Designing an antibody against a Xanthomonadales carrier domain

An asparagine in a short loop between two helices marks the center of this site on a carrier domain-containing protein from Xanthomonadales. The binder is an antibody Fv, its VH and VL chains each numbered sequentially. All structures and effects on binding described here come from computer prediction, not from experiment.

Target: MQGEHDVPGHTESIEALIIDILTRTSDPPAPVTKSTALLDLMNSIGMVIAMAEIQDALQVTLEPCSLIEAFQCATVADLAAIFEMSAHASSAPTEK

Starting design: VH: EVKLVESGGGLVQPGGSLTLSCATSGFTSNVHAEYWVRQTPEKRLEWVAYIISILDLIYYSDAVKGRFTISRDNAKNTLFLQMSRLKSEDTAVYYCARFKSSYLAYWGQGTSVTVSS VL: DVVMTQTPLSLPVSLGDQASISCRSSQSVTNSGGTSFLHWYLQKPGQSPKLLIYKGSNRASGVPDRFSGSGSGTDFTLKISRVEAEDLGVYFCSQSLGLDSFTFGGGTKLEIK

This is the structural model for those sequences.
């Protein structure tokens, strides 16, 4: 039963959402892919906004250490991996 | 389409106060990155303040720190600039503008503020 | 702050002429990946500024291909291959690299001879 909870493709699904958000928010001159360098898309303010848009779209709030890692990512794929880890943690039951 | 409309400009004496409003619409995101930019009588463009609404991040240029307050009513999609202790140097056309990517993609038509005795 | 310097301040032209406007920054506005955070705005008479070129060379939506941007580092150029009446106004360059917010050039007025 544990394997059914971690369906392959979560990173690809989150990755696709991130690619869609970045495409709409950065006006890229070429299609955004998983290997696209984030520094080619936006400045520091743009990155802050992109993180906020991704967190809102996924209904996830990154912990401070994960947010720091996200700002240091080189590529879209790296960023997707950080959000994938956070999305899995958020799906765990939380005690009131 | 994205639309921004400023209002609230006028003539005011030095030391006075004025509040500008900017009605915003046509966006597809809950994250609002919006600026006040002013154009002086010499036609120079200067950023004044900006807000990133969902994060409550607010920044001011050195020229206006401590005198101006930017805020946003997210329910009404209205950006504000409360200006106090106005100086003749604050005379300008004030634009609201919306950030996209790394630039100001959308601008209102501006509202004029004149500070004169 | 990054100081943006435009030349010329005024550029008189005849319709159909080529026009060239220069923008120089006090520091590089090109990041380590080679992307330039340098943008051009056009303010037509009686209007607000509108984005024309972003990230050095990319035309904003609806901008005709007679407009082109080029350059890197500290030196950038906007060219108009054939000036039309709707192109008249004041052109501003702007930078947005780093944590500082926008700084703008002083403007170049494109006007009829």
């Amino acid at each position: 039963m544990q394997g059914e909870h971690d369906v392959p493709g979560h990173t690809e699904s989150i990755e696709a959402l991130i690619i869609d958000i970045l495409t709409r928010t950065s006006d890229p001159p070429a299609p955004v892919t998983k290997s696209t360098a984030l520094l080619d898309l936006m400045n520091s303010i743009g990155m802050v906004i992109a993180m906020a848009e991704i967190q809102d779209a996924l209904q996830v709030t990154l912990e401070p250490c994960s947010l720091i890692e996200a700002f240091q990512c080189a590529t879209v794929a790296d960023l997707a991996a950080i959000f994938e880890m956070s999305a899995h943690a958020s799906s765990a039951p939380t005690e009131k | 389409e994205v639309k921004l409309v400023e209002s609230g400009g006028g003539l005011v004496q030095p030391g006075g106060s004025l509040t500008l409003s900017c009605a915003t619409s046509g966006f597809t995101s809950n994250v609002h990155a919006e600026y006040w930019v002013r154009q002086t009588p010499e036609k120079r463009l200067e950023w004044v303040a900006y807000i990133i609404s969902i994060l409550d991040l607010i920044y001011y240029s050195d020229a206006v720190k401590g005198r101006f307050t930017i805020s946003r009513d997210n329910a009404k999609n209205t950006l504000f600039l409360q200006m106090s202790r106005l100086k003749s140097e604050d005379t300008a056309v004030y634009y609201c503008a919306r950030f996209k990517s790394s630039y100001l993609a959308y601008w209102g038509q501006g509202t004029s503020v004149t500070v004169s005795s | 702050d990054v100081v943006m310097t435009q030349t010329p301040l005024s550029l008189p032209v005849s319709l159909g002429d080529q026009a060239s406007i220069s923008c120089r920054s006090s520091q590089s506005v090109t990041n380590s990946g080679g992307t330039s955070f340098l943008h051009w705005y056009l303010q037509k008479p009686g209007q607000s500024p509108k984005l024309l070129i972003y990230k050095g060379s990319n035309r904003a939506s609806g901008v005709p291909d007679r407009f082109s941007g080029s350059g890197s580092g500290t030196d950038f150029t906007l060219k108009i291959s054939r000036v039309e009446a709707e192109d008249l106004g004041v052109y501003f360059c702007s930078q947005s690299l780093g944590l500082d917010s926008f700084t703008f050039g002083g403007g170049t007025k494109l006007e009829i001879k």

That asparagine is Asn43. The helix after it presents Ile45, Ile49 and Ala52, then acidic Glu53 and Asp56, mainly to VH. VL reaches the stretch around Asp40, and both chains meet Asp27 in another loop. Each variant is compared with the parent, the best design so far. Residues marked VH or VL are the antibody's; unmarked ones are the target's.

Variant 1. What does VH Y35R do in CDR-H1? Prediction: The substitution is computed to be unfavorable. The tyrosine only grazes Ile45, and with arginine the complex cannot be placed reliably. A charge may be poorly accommodated beside this hydrophobic residue.

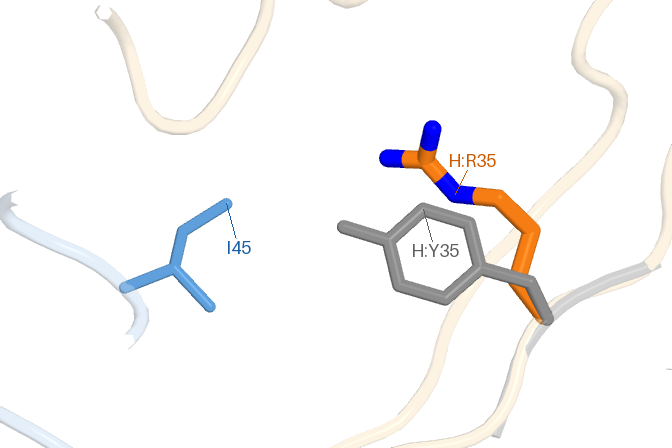
VH Y35R near Ile45, overlaid on the parent's pose, with the old side chain gray, the new one orange and target residues blue, as in every close-up. Only one of the repeated predictions is pictured each time, with dashes for its possible hydrogen bonds; the discussion ignores those that don't recur across predictions.

Variant 2. How does VH Y103R/VL S96K, in the two CDR3 loops, fare? Prediction: It is computed to be strongly unfavorable. In the parent, VH Tyr103 hydrogen-bonds to Asp27, and the VL Ser96 backbone to Asn43. The variant yields no dependable pose, so neither long, positive side chain can be singled out.

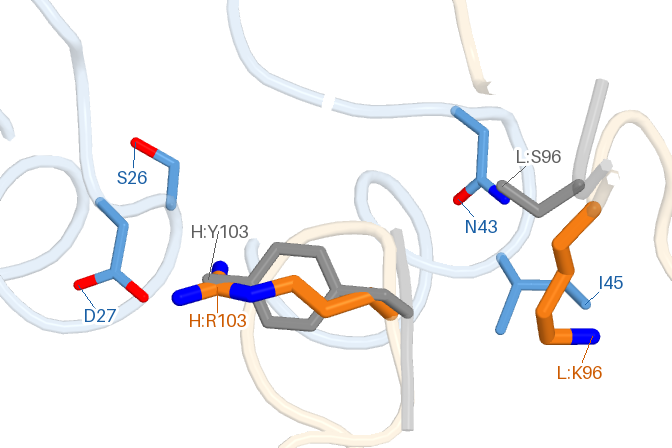
VH Y103R/VL S96K overlaid on the parent's pose, with Asp27, Asn43 and Ile45.

Variant 3. What follows from VH F99E/S101T in CDR-H3? Prediction: The computed effect is unfavorable. VH Phe99 lies against Ile45, Gly46 and Ile49, while VH Ser101 hydrogen-bonds to the backbone of Thr25, Ser26 and Leu41. The new arrangement is uncertain. Burying glutamate against isoleucines could be costly, though threonine may contribute too.

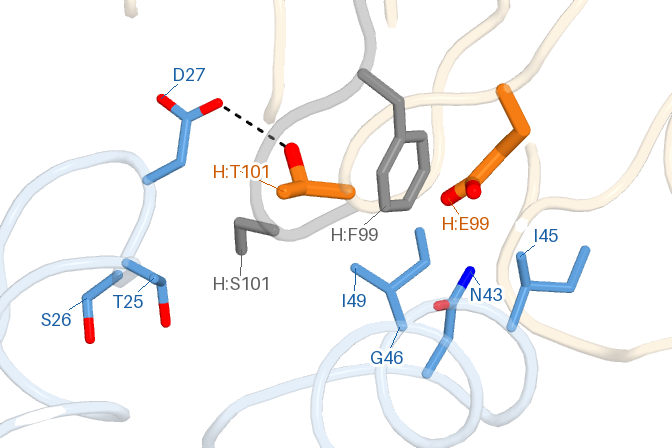
VH F99E/S101T with Thr25, Ser26, Ile45 and Ile49.

Variant 4. Does VH V31I/VL G33Y, in the two CDR1 loops, change anything? Prediction: The pair is computed to be neutral. Isoleucine rests on Ala52 and Glu53 as valine does. Tyrosine leans on Ala37 and Asp40, where glycine hardly reached Asp40, yet the added contact brings no net gain.

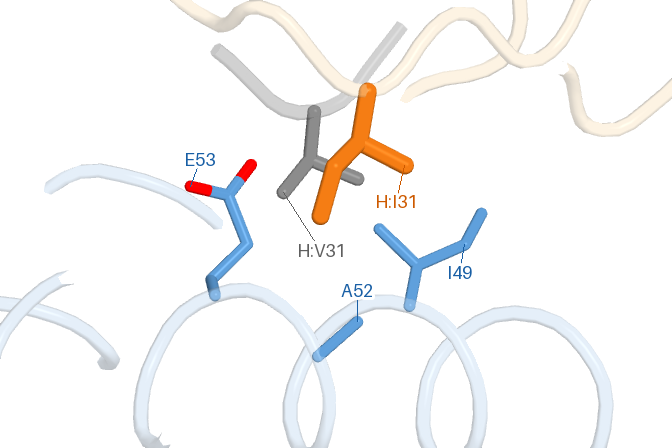
VH V31I beside Ile49, Ala52 and Glu53.

Variant 5. And VH V31I alone? Prediction: It too is computed to make little difference. Its partners remain Ala52 and Glu53, suggesting that either branched hydrophobic side chain serves here.

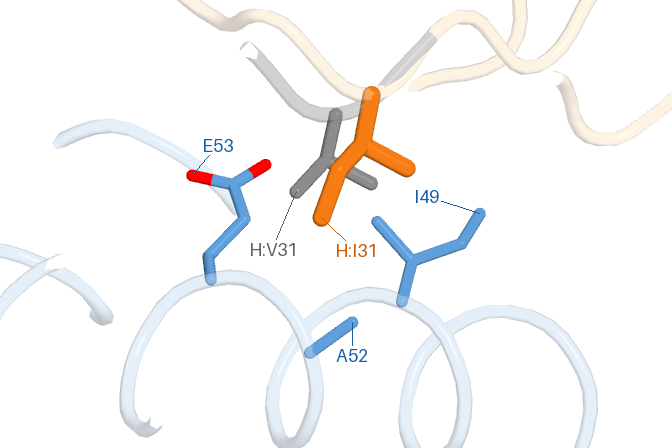
VH V31I as a single substitution, with Ile49, Ala52 and Glu53.

Variant 6. What about VH I54Y in CDR-H2? Prediction: This is computed to be favorable, and it becomes the parent. Isoleucine scarcely reaches Ala52 and Asp56, whereas tyrosine settles against both, and VH Asn30 now meets Asp56 as well. A broad ring with a polar tip plausibly suits a surface that is part nonpolar, part acidic.

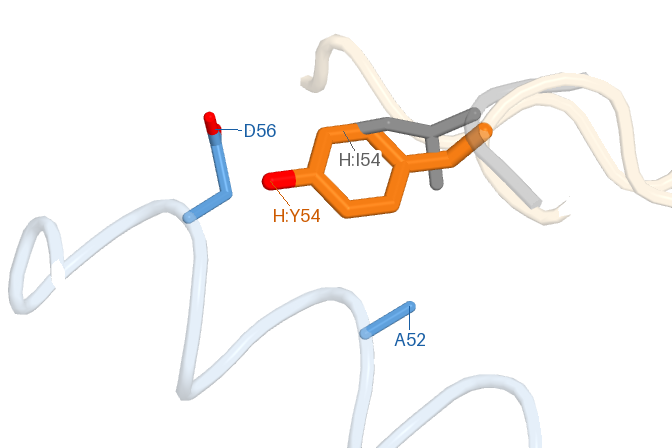
VH I54Y with Ala52 and Asp56.

Variant 7. How does CDR-H1 take VH V31K/Y35M? Prediction: The result is computed to be highly unfavorable. Valine's packing against Ala52 and Glu53 and tyrosine's light touch on Ile45 give way to an unreliable model. Lysine might seem a match for Glu53, but nothing shows such a pairing, and the two effects cannot be separated.

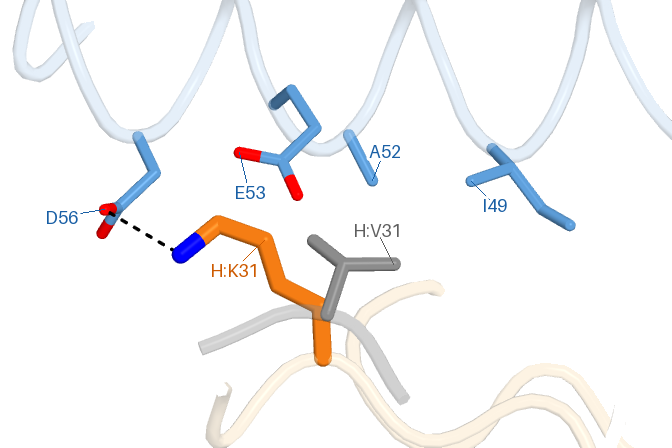
VH V31K near Ala52, Glu53 and Asp56.

Variant 8. What happens with VH Y54L/VL F37Y? Prediction: Together they are computed to be unfavorable. Leucine still contacts Ala52 and Asp56, but VH Asn30 loses Asp56. In CDR-L1, tyrosine keeps phenylalanine's packing on Met42 and Asn43 and adds hydrogen bonds to the Leu39 and Met42 backbone. Losing the VH ring may outweigh these, which would fit variant 6.

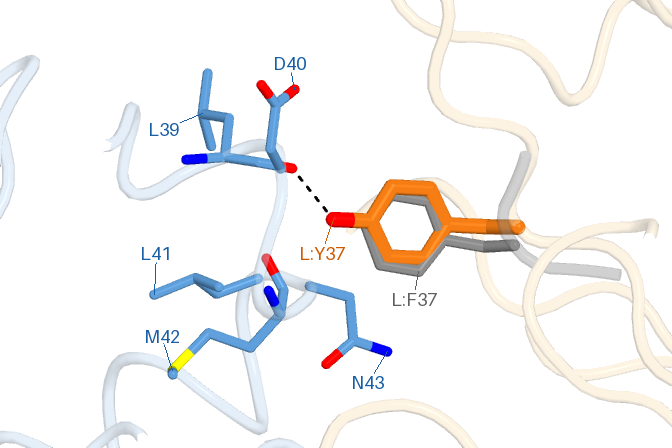
VL F37Y beside Leu39, Met42 and Asn43.

Variant 9. Where does VL T35N/S96D lead? Prediction: Computed to be favorable, the pair is carried forward. In CDR-L1, threonine's packing and hydrogen bond with Asp40 give way to a bond from asparagine to that residue's backbone. Aspartate retains serine's backbone bond to Asn43, and VL Leu99 gains contact with Ile45. The loops may sit better, but neither substitution can claim the credit alone.

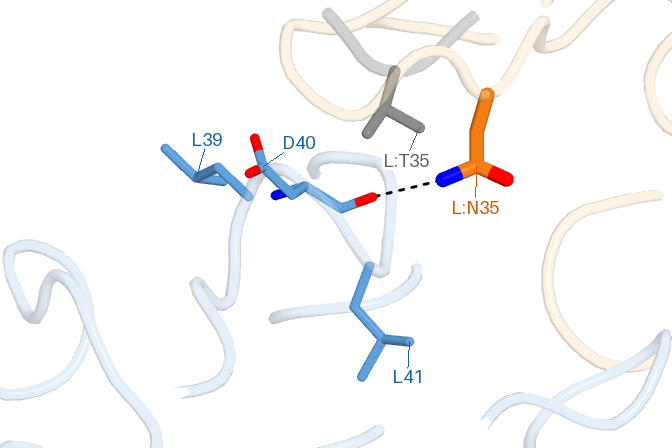
VL T35N with Leu39, Asp40 and Leu41.

Variant 10. How does VH Y103L compare? Prediction: The computed effect is neutral. Leucine only brushes Asp27, to which tyrosine hydrogen-bonds, and the salt bridge from VH Lys100 to Asp27 also disappears. These links may be worth little, perhaps because water competes for them.

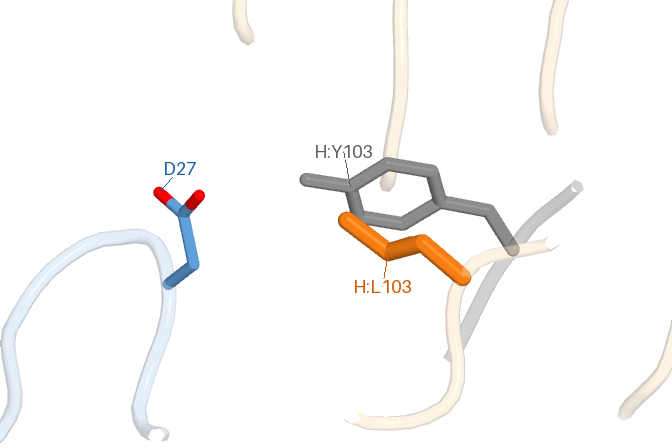
VH Y103L beside Asp27.

Variant 11. What comes of VL K55Y/L99I? Prediction: This combination is computed to be unfavorable. In CDR-L2, lysine's hydrogen bond to the Asp27 backbone is exchanged for one from tyrosine to the Leu41 backbone. In CDR-L3, isoleucine covers Ser44 and Ile45 as leucine does. Removing a positive charge near Asp27 could matter, but the contacts leave the cause open.

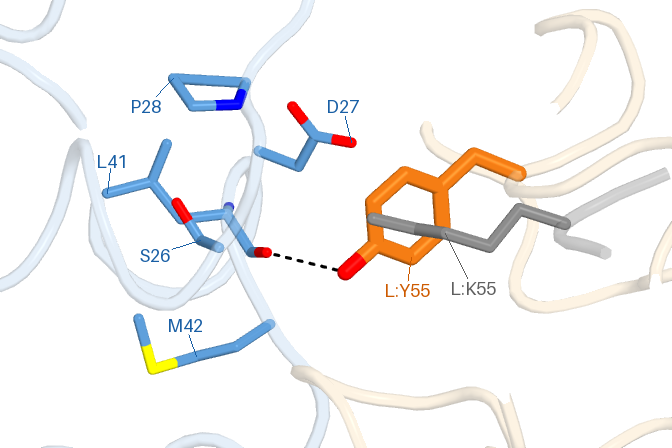
VL K55Y among Asp27, Pro28 and Leu41.

Variant 12. How is VL L99R received? Prediction: Arginine here is computed to be unfavorable. Leucine sits snugly against Ser44 and Ile45, while arginine makes only glancing contact. The start of this helix probably prefers a compact nonpolar cover.

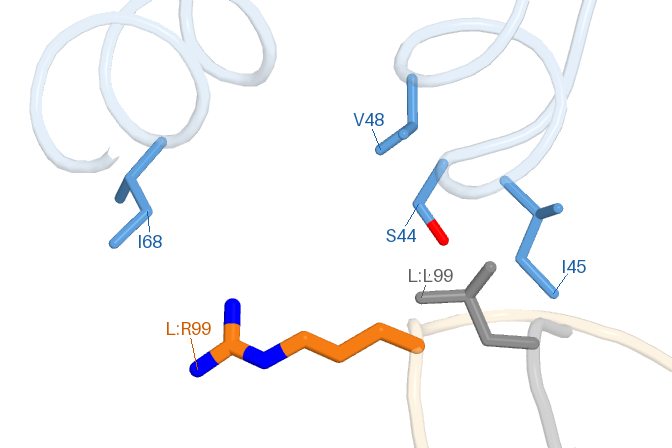
VL L99R near Ser44 and Ile45.

Variant 13. What does VH S102D do in CDR-H3? Prediction: The change is computed to be favorable, giving a new parent. Serine in the current parent only skims Asn43; aspartate packs against it and forms a hydrogen bond through its own backbone. Closer seating may explain the gain, and a negative charge could also suit the partially positive start of the nearby helix.

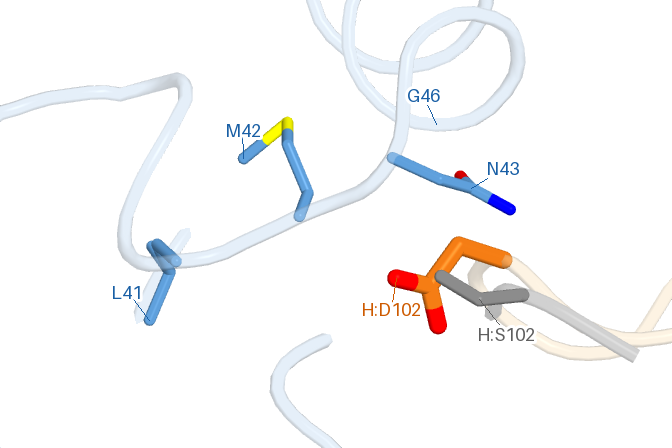
VH S102D with Met42, Asn43 and Gly46.

Variant 14. Does VH L55Y in CDR-H2 make a difference? Prediction: It is computed to be about even, so the parent stays. Leucine contacts Ala52. Tyrosine extends to Val48, Met51 and Leu67 as well, and hydrogen-bonds to Gln55 and the Ala52 backbone. Why this wider footprint earns nothing is unclear from the contacts.

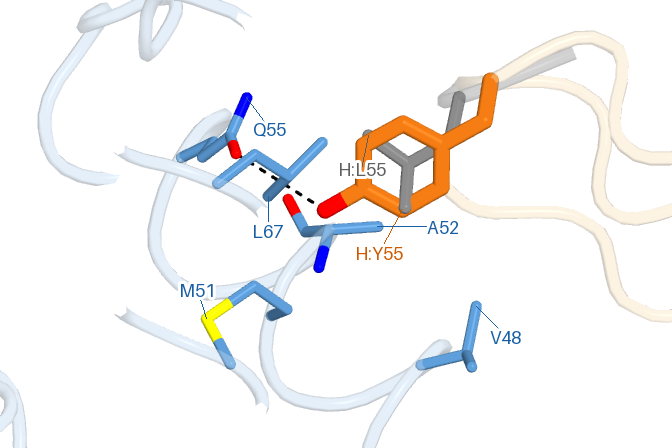
VH L55Y among Val48, Met51, Ala52, Gln55 and Leu67.

Variant 15. What is the effect of VL N31D/Y54F, in CDR-L1 and the framework? Prediction: These substitutions are computed to be markedly unfavorable. Asparagine hydrogen-bonds to the Leu39 and Asp40 backbone, whereas aspartate just grazes Leu39 and Met42. Phenylalanine stays against Asp27 without tyrosine's hydrogen bond. VL Leu97 also loses its backbone bond to Ser44, although VH Asp102 gains one to the Asn43 backbone. Both substitutions remove hydrogen-bond donors, and Asp40 may repel the new aspartate, but their shares are unknown.

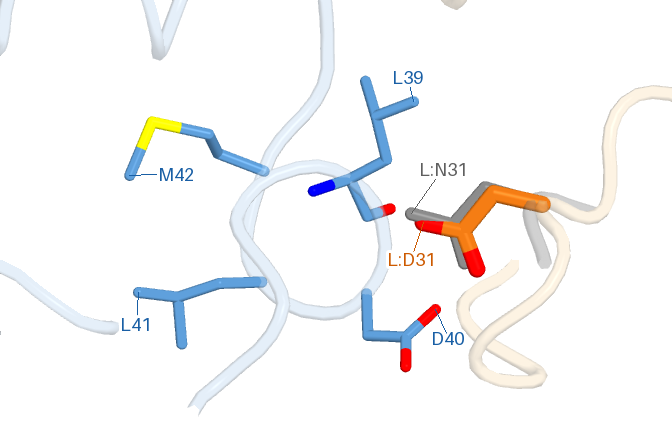
VL N31D with Leu39, Asp40 and Met42.

Variant 16. How does VH F99L fare? Prediction: No real change is computed. Leucine keeps phenylalanine's contact with Ile45 but lets go of Ile49, while VH Asp102 gains a hydrogen bond to the Asn43 backbone. A smaller hydrophobic side chain seems adequate here.

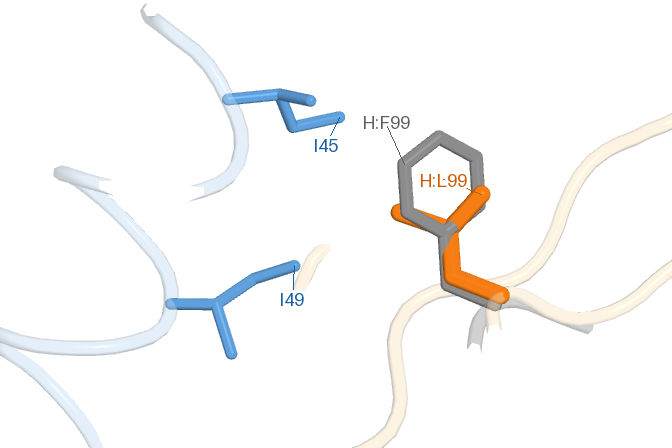
VH F99L with Ile45 and Ile49.

The best design overall is variant 13, which carries VH I54Y/S102D and VL T35N/S96D. It is computed to be far more favorable than the start, with moderate confidence in the modelled interface.

Final design: VH: EVKLVESGGGLVQPGGSLTLSCATSGFTSNVHAEYWVRQTPEKRLEWVAYIISYLDLIYYSDAVKGRFTISRDNAKNTLFLQMSRLKSEDTAVYYCARFKSDYLAYWGQGTSVTVSS VL: DVVMTQTPLSLPVSLGDQASISCRSSQSVTNSGGNSFLHWYLQKPGQSPKLLIYKGSNRASGVPDRFSGSGSGTDFTLKISRVEAEDLGVYFCSQDLGLDSFTFGGGTKLEIK

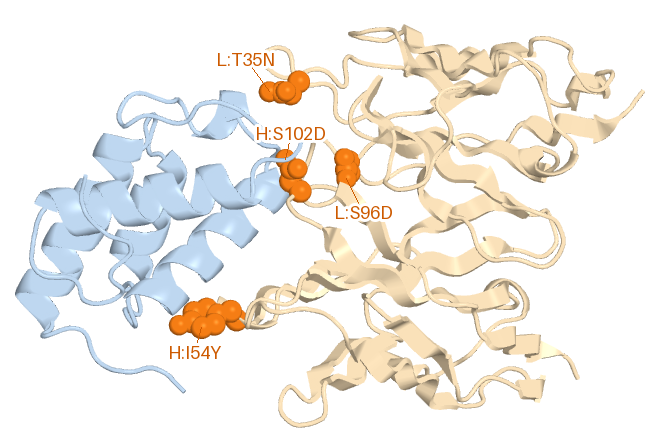
The final complex, with the target pale blue, the antibody pale orange and side chains that differ from the start as orange spheres.

The predictions favor nonpolar cover along the target's helix: phenylalanine or leucine at VH 99 and leucine at VL 99 against Ile45, and valine or isoleucine at VH 31 beside Ala52. Where Ala52 meets Asp56, they favor tyrosine at VH 54. Around Asn43 they favor short polar residues that bond through the backbone, with aspartate at VH 102 the clearest case. Aspartate at VL 96 and asparagine at VL 35 are supported only as a pair.

They also favor keeping hydrogen-bond donors at VL Asn31, facing the Leu39 and Asp40 backbone, and VL Tyr54, facing Asp27, though these were only changed together. The VH links to Asp27 appear more dispensable.

The main thing to avoid is charge against Ile45. Nor does the target's acidity justify adding positive residues, since every variant introducing arginine or lysine is computed to be unfavorable. Extra bulk at VL 33 or VH 55 makes more contact without any predicted benefit.